The starting design is an 87-residue minibinder that lays its only strand alongside a sheet in its target, a LuxR family transcriptional regulator from Streptomycetaceae, while its helices cover the neighbouring surface.

Target: MRTIYLDSVRANRPTVEHADWLTRLGGRVSTVPTLPTRMILMDRRIAMISVSSDDTAAGAVLLTGQGTLTALCALFETTWEAAQPLGHLVPTDPNGLTGQQAAALRLLAEGHTDETTAKRLGVSHRTARRIASEPMDRLSARNRFEAGVRAVQRGWLPTRP

Starting design: EVMIFLQFNDDNDDDAQEDMLNLLLQAAKQVGKKLKKELKKLAKFFLKIYEKAEKYYDKDNKKYKKIIKKFKKILKKIIKKLDKLND

Predicted starting complex, target first:
Amino acid sequence: MRTIYLDSVRANRPTVEHADWLTRLGGRVSTVPTLPTRMILMDRRIAMISVSSDDTAAGAVLLTGQGTLTALCALFETTWEAAQPLGHLVPTDPNGLTGQQAAALRLLAEGHTDETTAKRLGVSHRTARRIASEPMDRLSARNRFEAGVRAVQRGWLPTRP
Amino acid sequence: EVMIFLQFNDDNDDDAQEDMLNLLLQAAKQVGKKLKKELKKLAKFFLKIYEKAEKYYDKDNKKYKKIIKKFKKILKKIIKKLDKLND
Repeated sequence: MRTIYLDSVRANRPTVEHADWLTRLGGRVSTVPTLPTRMILMDRRIAMISVSSDDTAAGAVLLTGQGTLTALCALFETTWEAAQPLGHLVPTDPNGLTGQQAAALRLLAEGHTDETTAKRLGVSHRTARRIASEPMDRLSARNRFEAGVRAVQRGWLPTRP
Repeated sequence: EVMIFLQFNDDNDDDAQEDMLNLLLQAAKQVGKKLKKELKKLAKFFLKIYEKAEKYYDKDNKKYKKIIKKFKKILKKIIKKLDKLND
């Protein structure tokens, strides 16, 4: 069994302890900064995707078409190859940013609110603000505008979208 | 092989694994006879995992025991729903 969580689970002690149990039982666990949906793939025969990311009671989509399953399995494998194993430290990029910090900075520069950033990262509004504040502190930025300008000047963000 | 994406919601008290079991429960409510066997196989696979975890986890961690008991209860409920589909 292979499971990909959001990076945010690394701060949730009960989830980390559970994932450690899965790993001891022969499962493999990795994390990424963002995910598109909740999904379970079984033996390349069935995909189960949530109808709503916000409401787990809203239902599921059951998919059995081979073309669809091939595409979803490819999505999983690509995401898995980019993911960081849970038992490893989350690496920083060449600019010294974690995946979450880089994603938060990018979302800020794209004009997204703290609320939208929180949703994309799978964290609280307060936690999203904290994740964004660490890059700002390293940039010596006092506000979002100054942070965006300095990030581009230092090459932490691209000069074009 | 079982491959899973789990998004962790901002509730802080909820386990991302519970979200996965809820997805499986929703699938079990919608499944027809053709896929019943496969979903039951998956639910039994997870139940075996949690039964093994119970045997090997030592201990005094009351929070972990409570979590595993909750997951086993959800999985047994899923299996019961799937068994009803033949009737």

The binder's strand, V2 to L6, forms backbone hydrogen bonds with target R2, I4, M39 and L41. Its first two helices lie over target I40, M42 and M48, and its Y57 and Y64 reach target W21.

All structures here are computer models, and the effects on binding are predicted from them, not measured. Each variant makes swaps in the binder and is compared with the best design so far; swaps carry forward only when a variant takes that place.

What do M3→W, A53→G and Y57→F do together? M3 touches target L41 and F76, A53 grazes target W21 and L25, and Y57 rests against target W21. Affinity is expected to stay about level, so the starting design remains. W3 adds target R2, R44, C73 and E77, but the wider reach brings no evident net benefit.

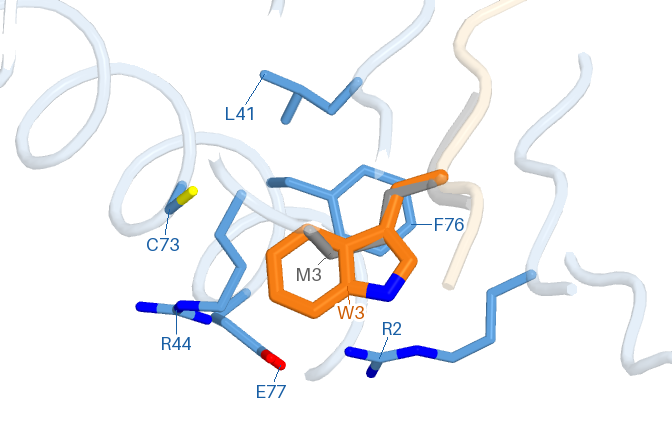
M3→W amid target R2, L41, R44, C73, F76 and E77, with the old side chain gray, the new one orange and target residues blue. Dashes in these pictures mark polar contacts in a single prediction; some don't hold up in repeat predictions, and the text doesn't count them.

How does a variant with F5→M, D11→P and Q30→V fare? F5 sits among target I4, L35, M39 and F76, D11 has no stable partner, and Q30 hydrogen-bonds to the backbone of target A60. The swaps are expected to enhance affinity, making this the best design so far. M5 keeps most of the hydrophobic site, P11 meets target V123, and V30 gives up the hydrogen bond. Methionine's flexibility or proline's stiffening of the loop may help, but their effects cannot be separated.

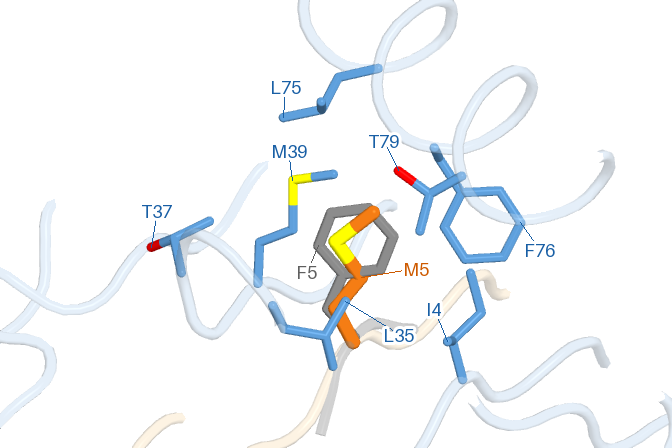
F5→M among target I4, L35, M39, F76 and T79.

What follows from D10→T, D14→Q and Q26→V? D10 now lacks a stable partner, D14 brushes target N12, and Q26 lies across target A57, G59 and A60. This variant is expected to reduce affinity. T10 and Q14 gain nothing, while V26 loses target A57, so the shorter side chain there is one possible cause.

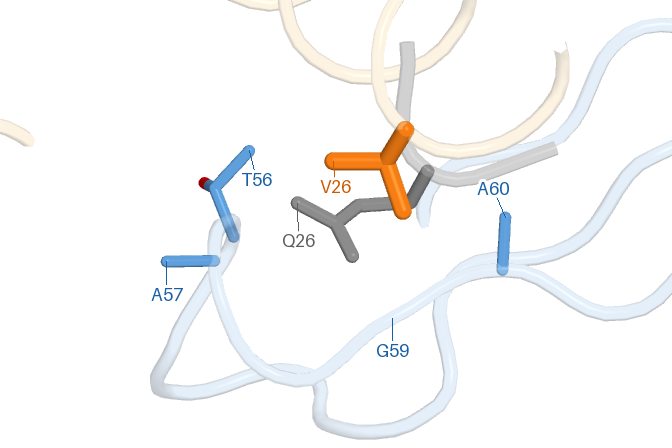
Q26→V beside target T56, A57, G59 and A60.

What happens with E38→W alone? E38 forms a salt bridge with target R45 and touches target I46. Affinity is expected to fall. W38 contacts target M42, R45 and I46, but the added surface apparently does not replace the charge pairing.

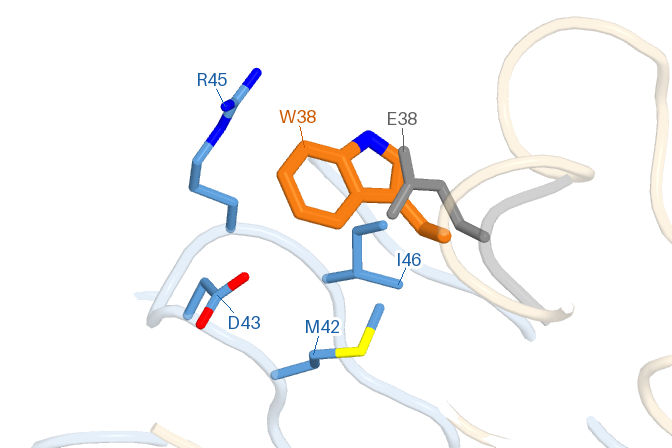
E38→W near target M42, D43, R45 and I46.

How do F8→Y, N9→V and A27→V play out? F8 touches target V9, N9 skims target K119 and G122, and A27 faces target M48 and L62. A large reduction in affinity is expected. Y8 adds a hydrogen bond to target T15 and V27 keeps its partners, but binder L23 and Q26 lose contacts. The bulkier V27 may disturb their helix, though the loop swaps could also be responsible.

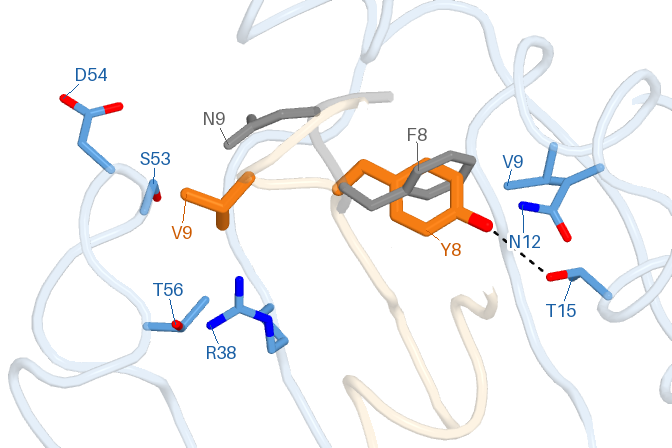
F8→Y and N9→V with target V9, N12, T15, R38 and S53.

What is the effect of V2→M? V2 touches target M1 and pairs with the backbone of target R2. The swap is expected to reduce affinity sharply. M2 keeps both interactions, so local contacts do not explain this, although binder Q7, M20 and Q26 lose contacts elsewhere. Valine's branching near the backbone suits a strand and may help hold it in place.

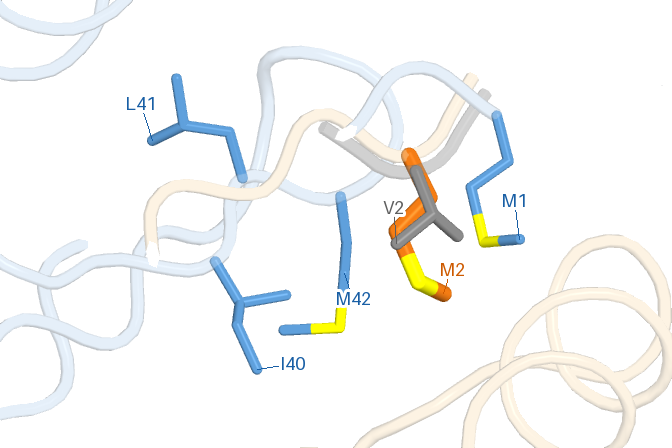
V2→M beside target M1, I40, L41 and M42.

What about D13→F? D13, in the loop after the strand, makes only glancing contact with target N12. This swap is expected to enhance affinity and joins the best design so far. F13 rests against target T56, binder D10 gains a hydrogen bond to the same residue, and binder N9 gains one to the backbone of target K119. The ring probably helps seat an otherwise very acidic loop.

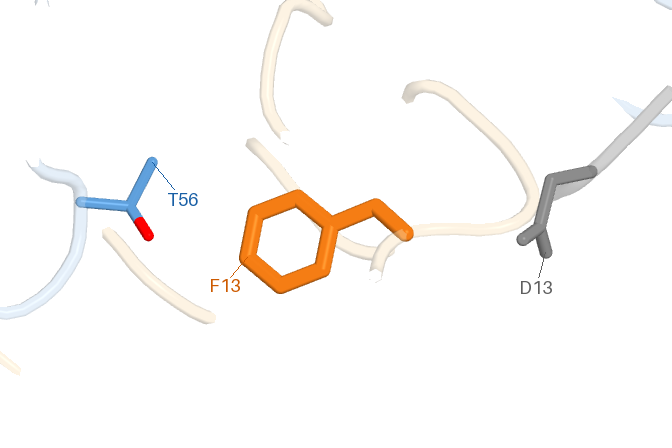
D13→F at target T56, with the old binder laid onto the new pose.

Where do Q7→P, V30→I and E38→L lead? Q7 hydrogen-bonds to the backbone of target L35, V30 grazes target A60 and L62, and E38 pairs with target R45. Together they are expected to reduce affinity. I30 meets target L62 and P7 finds a backbone hydrogen bond to target R38, but Q7's bond and E38's salt bridge are gone. Either loss could matter.

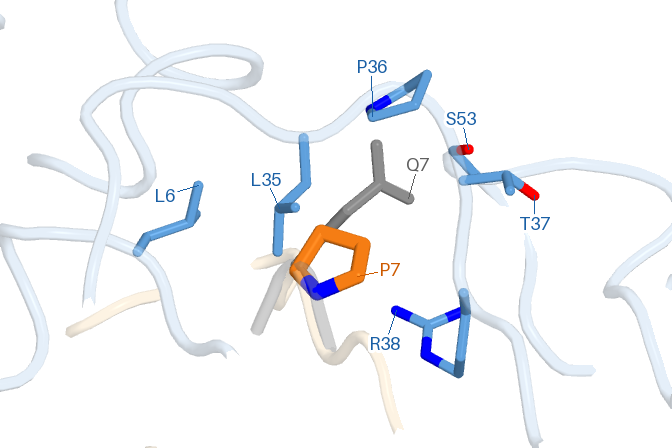
Q7→P near target L35, P36, T37, R38 and S53.

What comes of M3→W, Y57→F and L85→V? M3 now touches target L41, R44 and F76, Y57 meets target W21, and L85 has no lasting target contact. Lower affinity is expected. W3 again spreads further, F57 adds target E17, and V85 stays uninvolved. Binder M5 loses target I4 and T37, perhaps because the strand shifts.

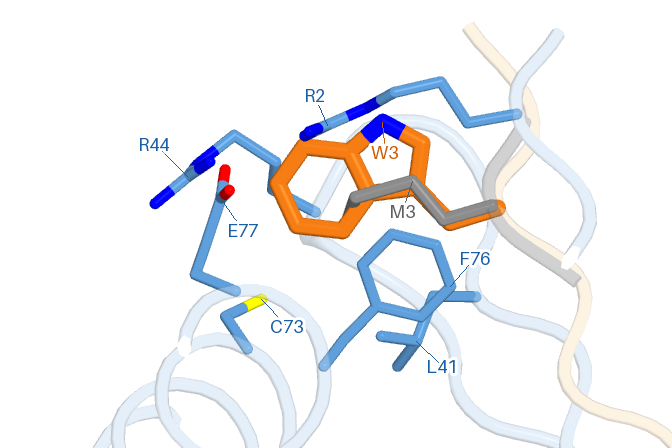
M3→W with target L41, R44, C73, F76 and E77.

And if M3→W comes with F8→S and M20→L? M3 has the same partners, F8 lies against target V9 and N12, and M20 only brushes target I40. This combination is expected to reduce affinity. L20 sits more firmly on target I40 and W3 broadens its reach, but S8 loses the ring's contacts and binder N9 loses hydrogen bonds, suggesting a loosened loop.

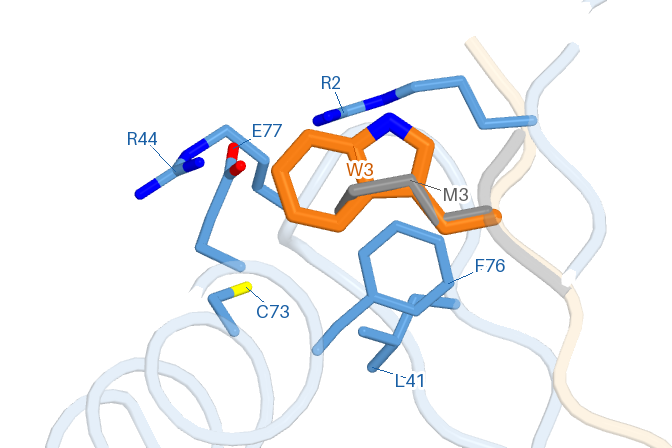
M3→W beside target R2, L41, R44 and F76.

What does M3→W do by itself, replacing the methionine against target L41, R44 and F76? It is expected to reduce affinity greatly. W3 adds target R2, C73 and E77, yet binder N9 loses its hydrogen bonds to target R38 and S53. The large ring may unsettle the loop beyond the strand. The cost seems to depend on context, since the first variant carried this swap with little net change.

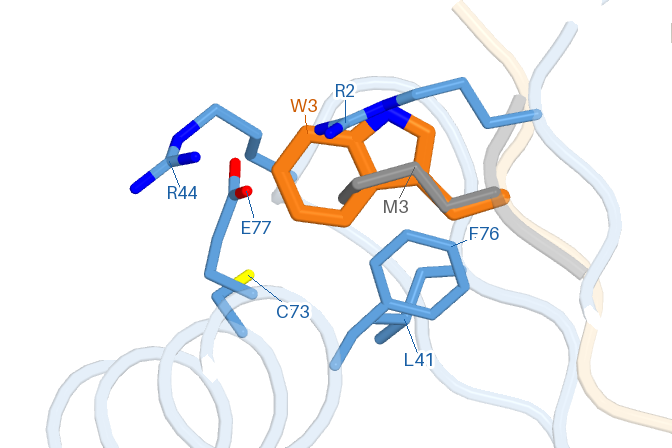
M3→W surrounded by target R2, L41, R44, C73, F76 and E77.

How does the design respond to F8→A, E38→L and A53→G? F8 contacts target V9 and N12, E38 pairs with target R45, and A53 now rests on target W21. Affinity is expected to drop steeply. A8 and G53 hardly reach the target, and L38 touches target R45 without balancing its charge. Each removes an interaction, so the cost may be shared.

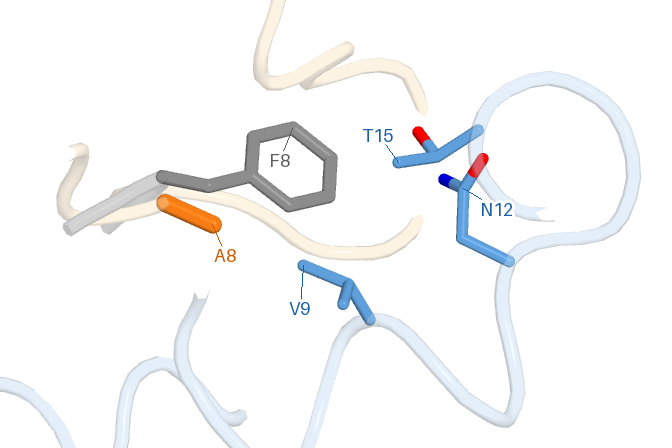
F8→A near target V9, N12 and T15.

What does Q26→N change? Q26 lies over target G59 and A60. The swap is expected to reduce affinity substantially. N26 keeps both and adds a hydrogen bond to the backbone of target T56, while binder M5, F8 and N9 lose contacts. As with valine earlier, a shorter side chain may fit less well, though the local contacts alone do not explain the result.

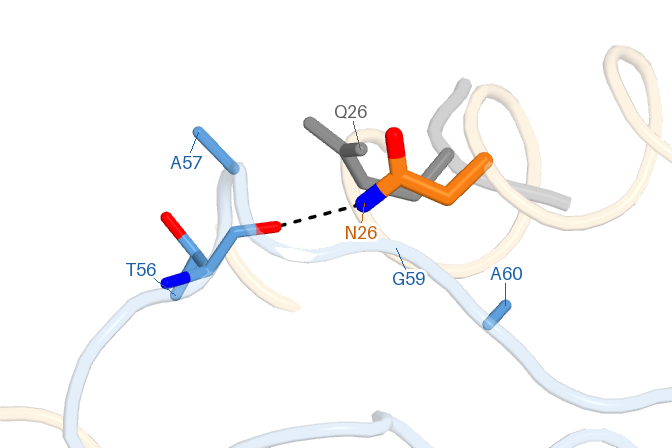
Q26→N beside target T56, A57, G59 and A60.

What results from L6→M, L23→Q and L35→A? L6 touches target Y5, L23 nestles against target M39, I40 and S50, and L35 meets target L62 and T64. Much lower affinity is expected. M6 preserves its contacts, Q23 leaves its old partners and hydrogen-bonds to target R38 and T56, and A35 falls nearly out of reach. Lost hydrophobic packing is a plausible cause.

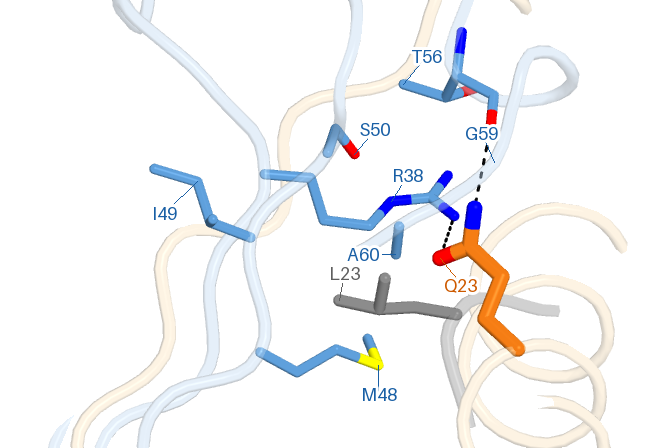
L23→Q among target R38, M48, S50, T56 and A60.

How does F8→S fare alone, replacing the ring against target V9 and N12? It is expected to reduce affinity. S8 makes only faint contacts, and binder N9 loses its hydrogen bonds to target R38 and S53. The phenylalanine probably helps position its neighbour as well as covering target surface.

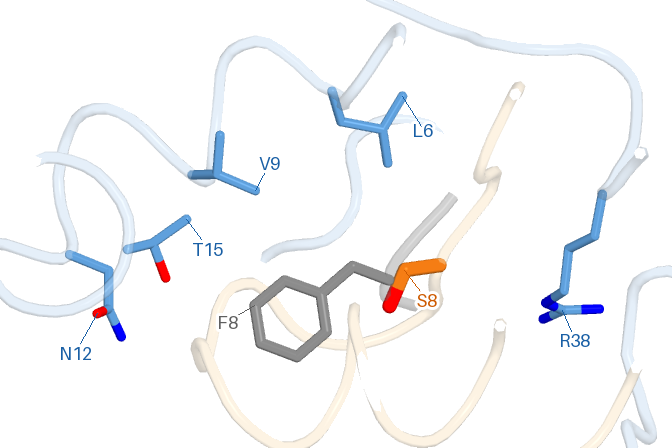
F8→S near target L6, V9, N12, T15 and R38.

What do I4→S, D14→S and K41→E bring? I4 sits against target M1, T3 and I40, D14's backbone bonds to target N12, and K41 lies near the like-charged target R45. The variant is expected to reduce affinity markedly. E41 forms a salt bridge with target R45, and both serines keep their backbone bonds. S4 hydrogen-bonds to target T3 but gives up isoleucine's hydrophobic packing, which may outweigh these gains.

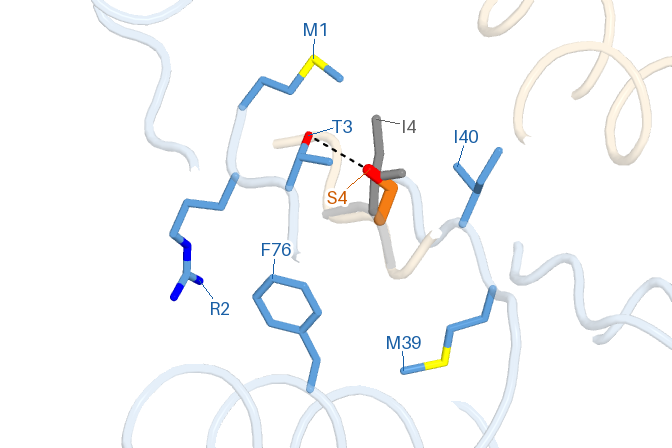
I4→S with target M1, R2, T3 and I40.

What is the effect of V2→I, at the position that touches target M1 and pairs with target R2? Affinity is expected to be essentially unchanged, and V2 stays. I2 keeps those interactions and adds target M42. Isoleucine branches near the backbone as valine does, which may explain why it is tolerated where methionine is not.

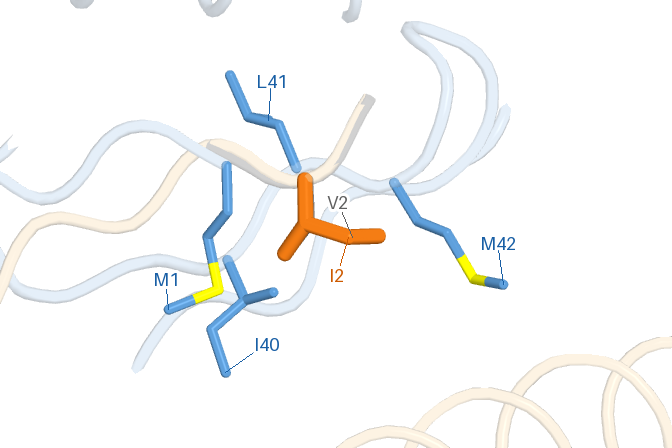
V2→I beside target M1, I40, L41 and M42.

How do L23→I, L42→V and Y64→L turn out? L23 contacts target M39, I40 and S50, L42 touches target M42 and M48, and Y64 now meets target E17 and hydrogen-bonds to target H18. A large loss of affinity is expected. I23 trades target M39 for target R38 and M48, V42 loses target M48, and L64 forfeits the hydrogen bond and most contact. Hydrophobicity alone seems insufficient without the matching shape and reach.

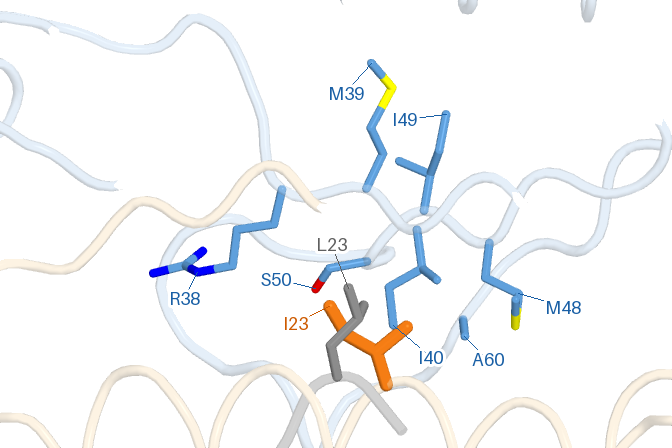
L23→I among target R38, M39, I40, M48 and S50.

The best design overall carries F5→M, D11→P, Q30→V and D13→F. It is expected to enhance affinity greatly over the start, and its interface is predicted with confidence.

Final design: EVMIMLQFNDPNFDDAQEDMLNLLLQAAKVVGKKLKKELKKLAKFFLKIYEKAEKYYDKDNKKYKKIIKKFKKILKKIIKKLDKLND

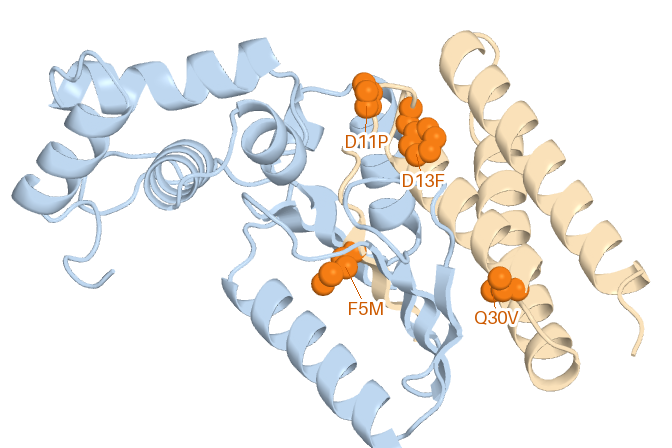
The final complex, with the target pale blue, the binder pale orange and side chains that differ from the start as orange spheres.

For this target, the predictions favor a binder strand paired with the sheet and lined with hydrophobic side chains: valine or isoleucine at binder position 2, methionine at 3 and 5, and isoleucine at 4. In the following loop, they favor phenylalanine at 8 against target V9 and N12, and at 13 against target T56, with Q7 and N9 supplying hydrogen bonds. On the helices, they favor glutamine at 26 and glutamate at 38, opposite target R45. The binder's L23, L35, L42 and Y64 also look worth keeping, though they were changed only alongside other swaps.

The predictions argue against methionine at binder position 2, tryptophan at 3, small side chains at 8, shorter ones at 26 and loss of the negative charge at 38. An extra contact or hydrogen bond is a poor guide when the rest of the modelled interface shifts to accommodate it.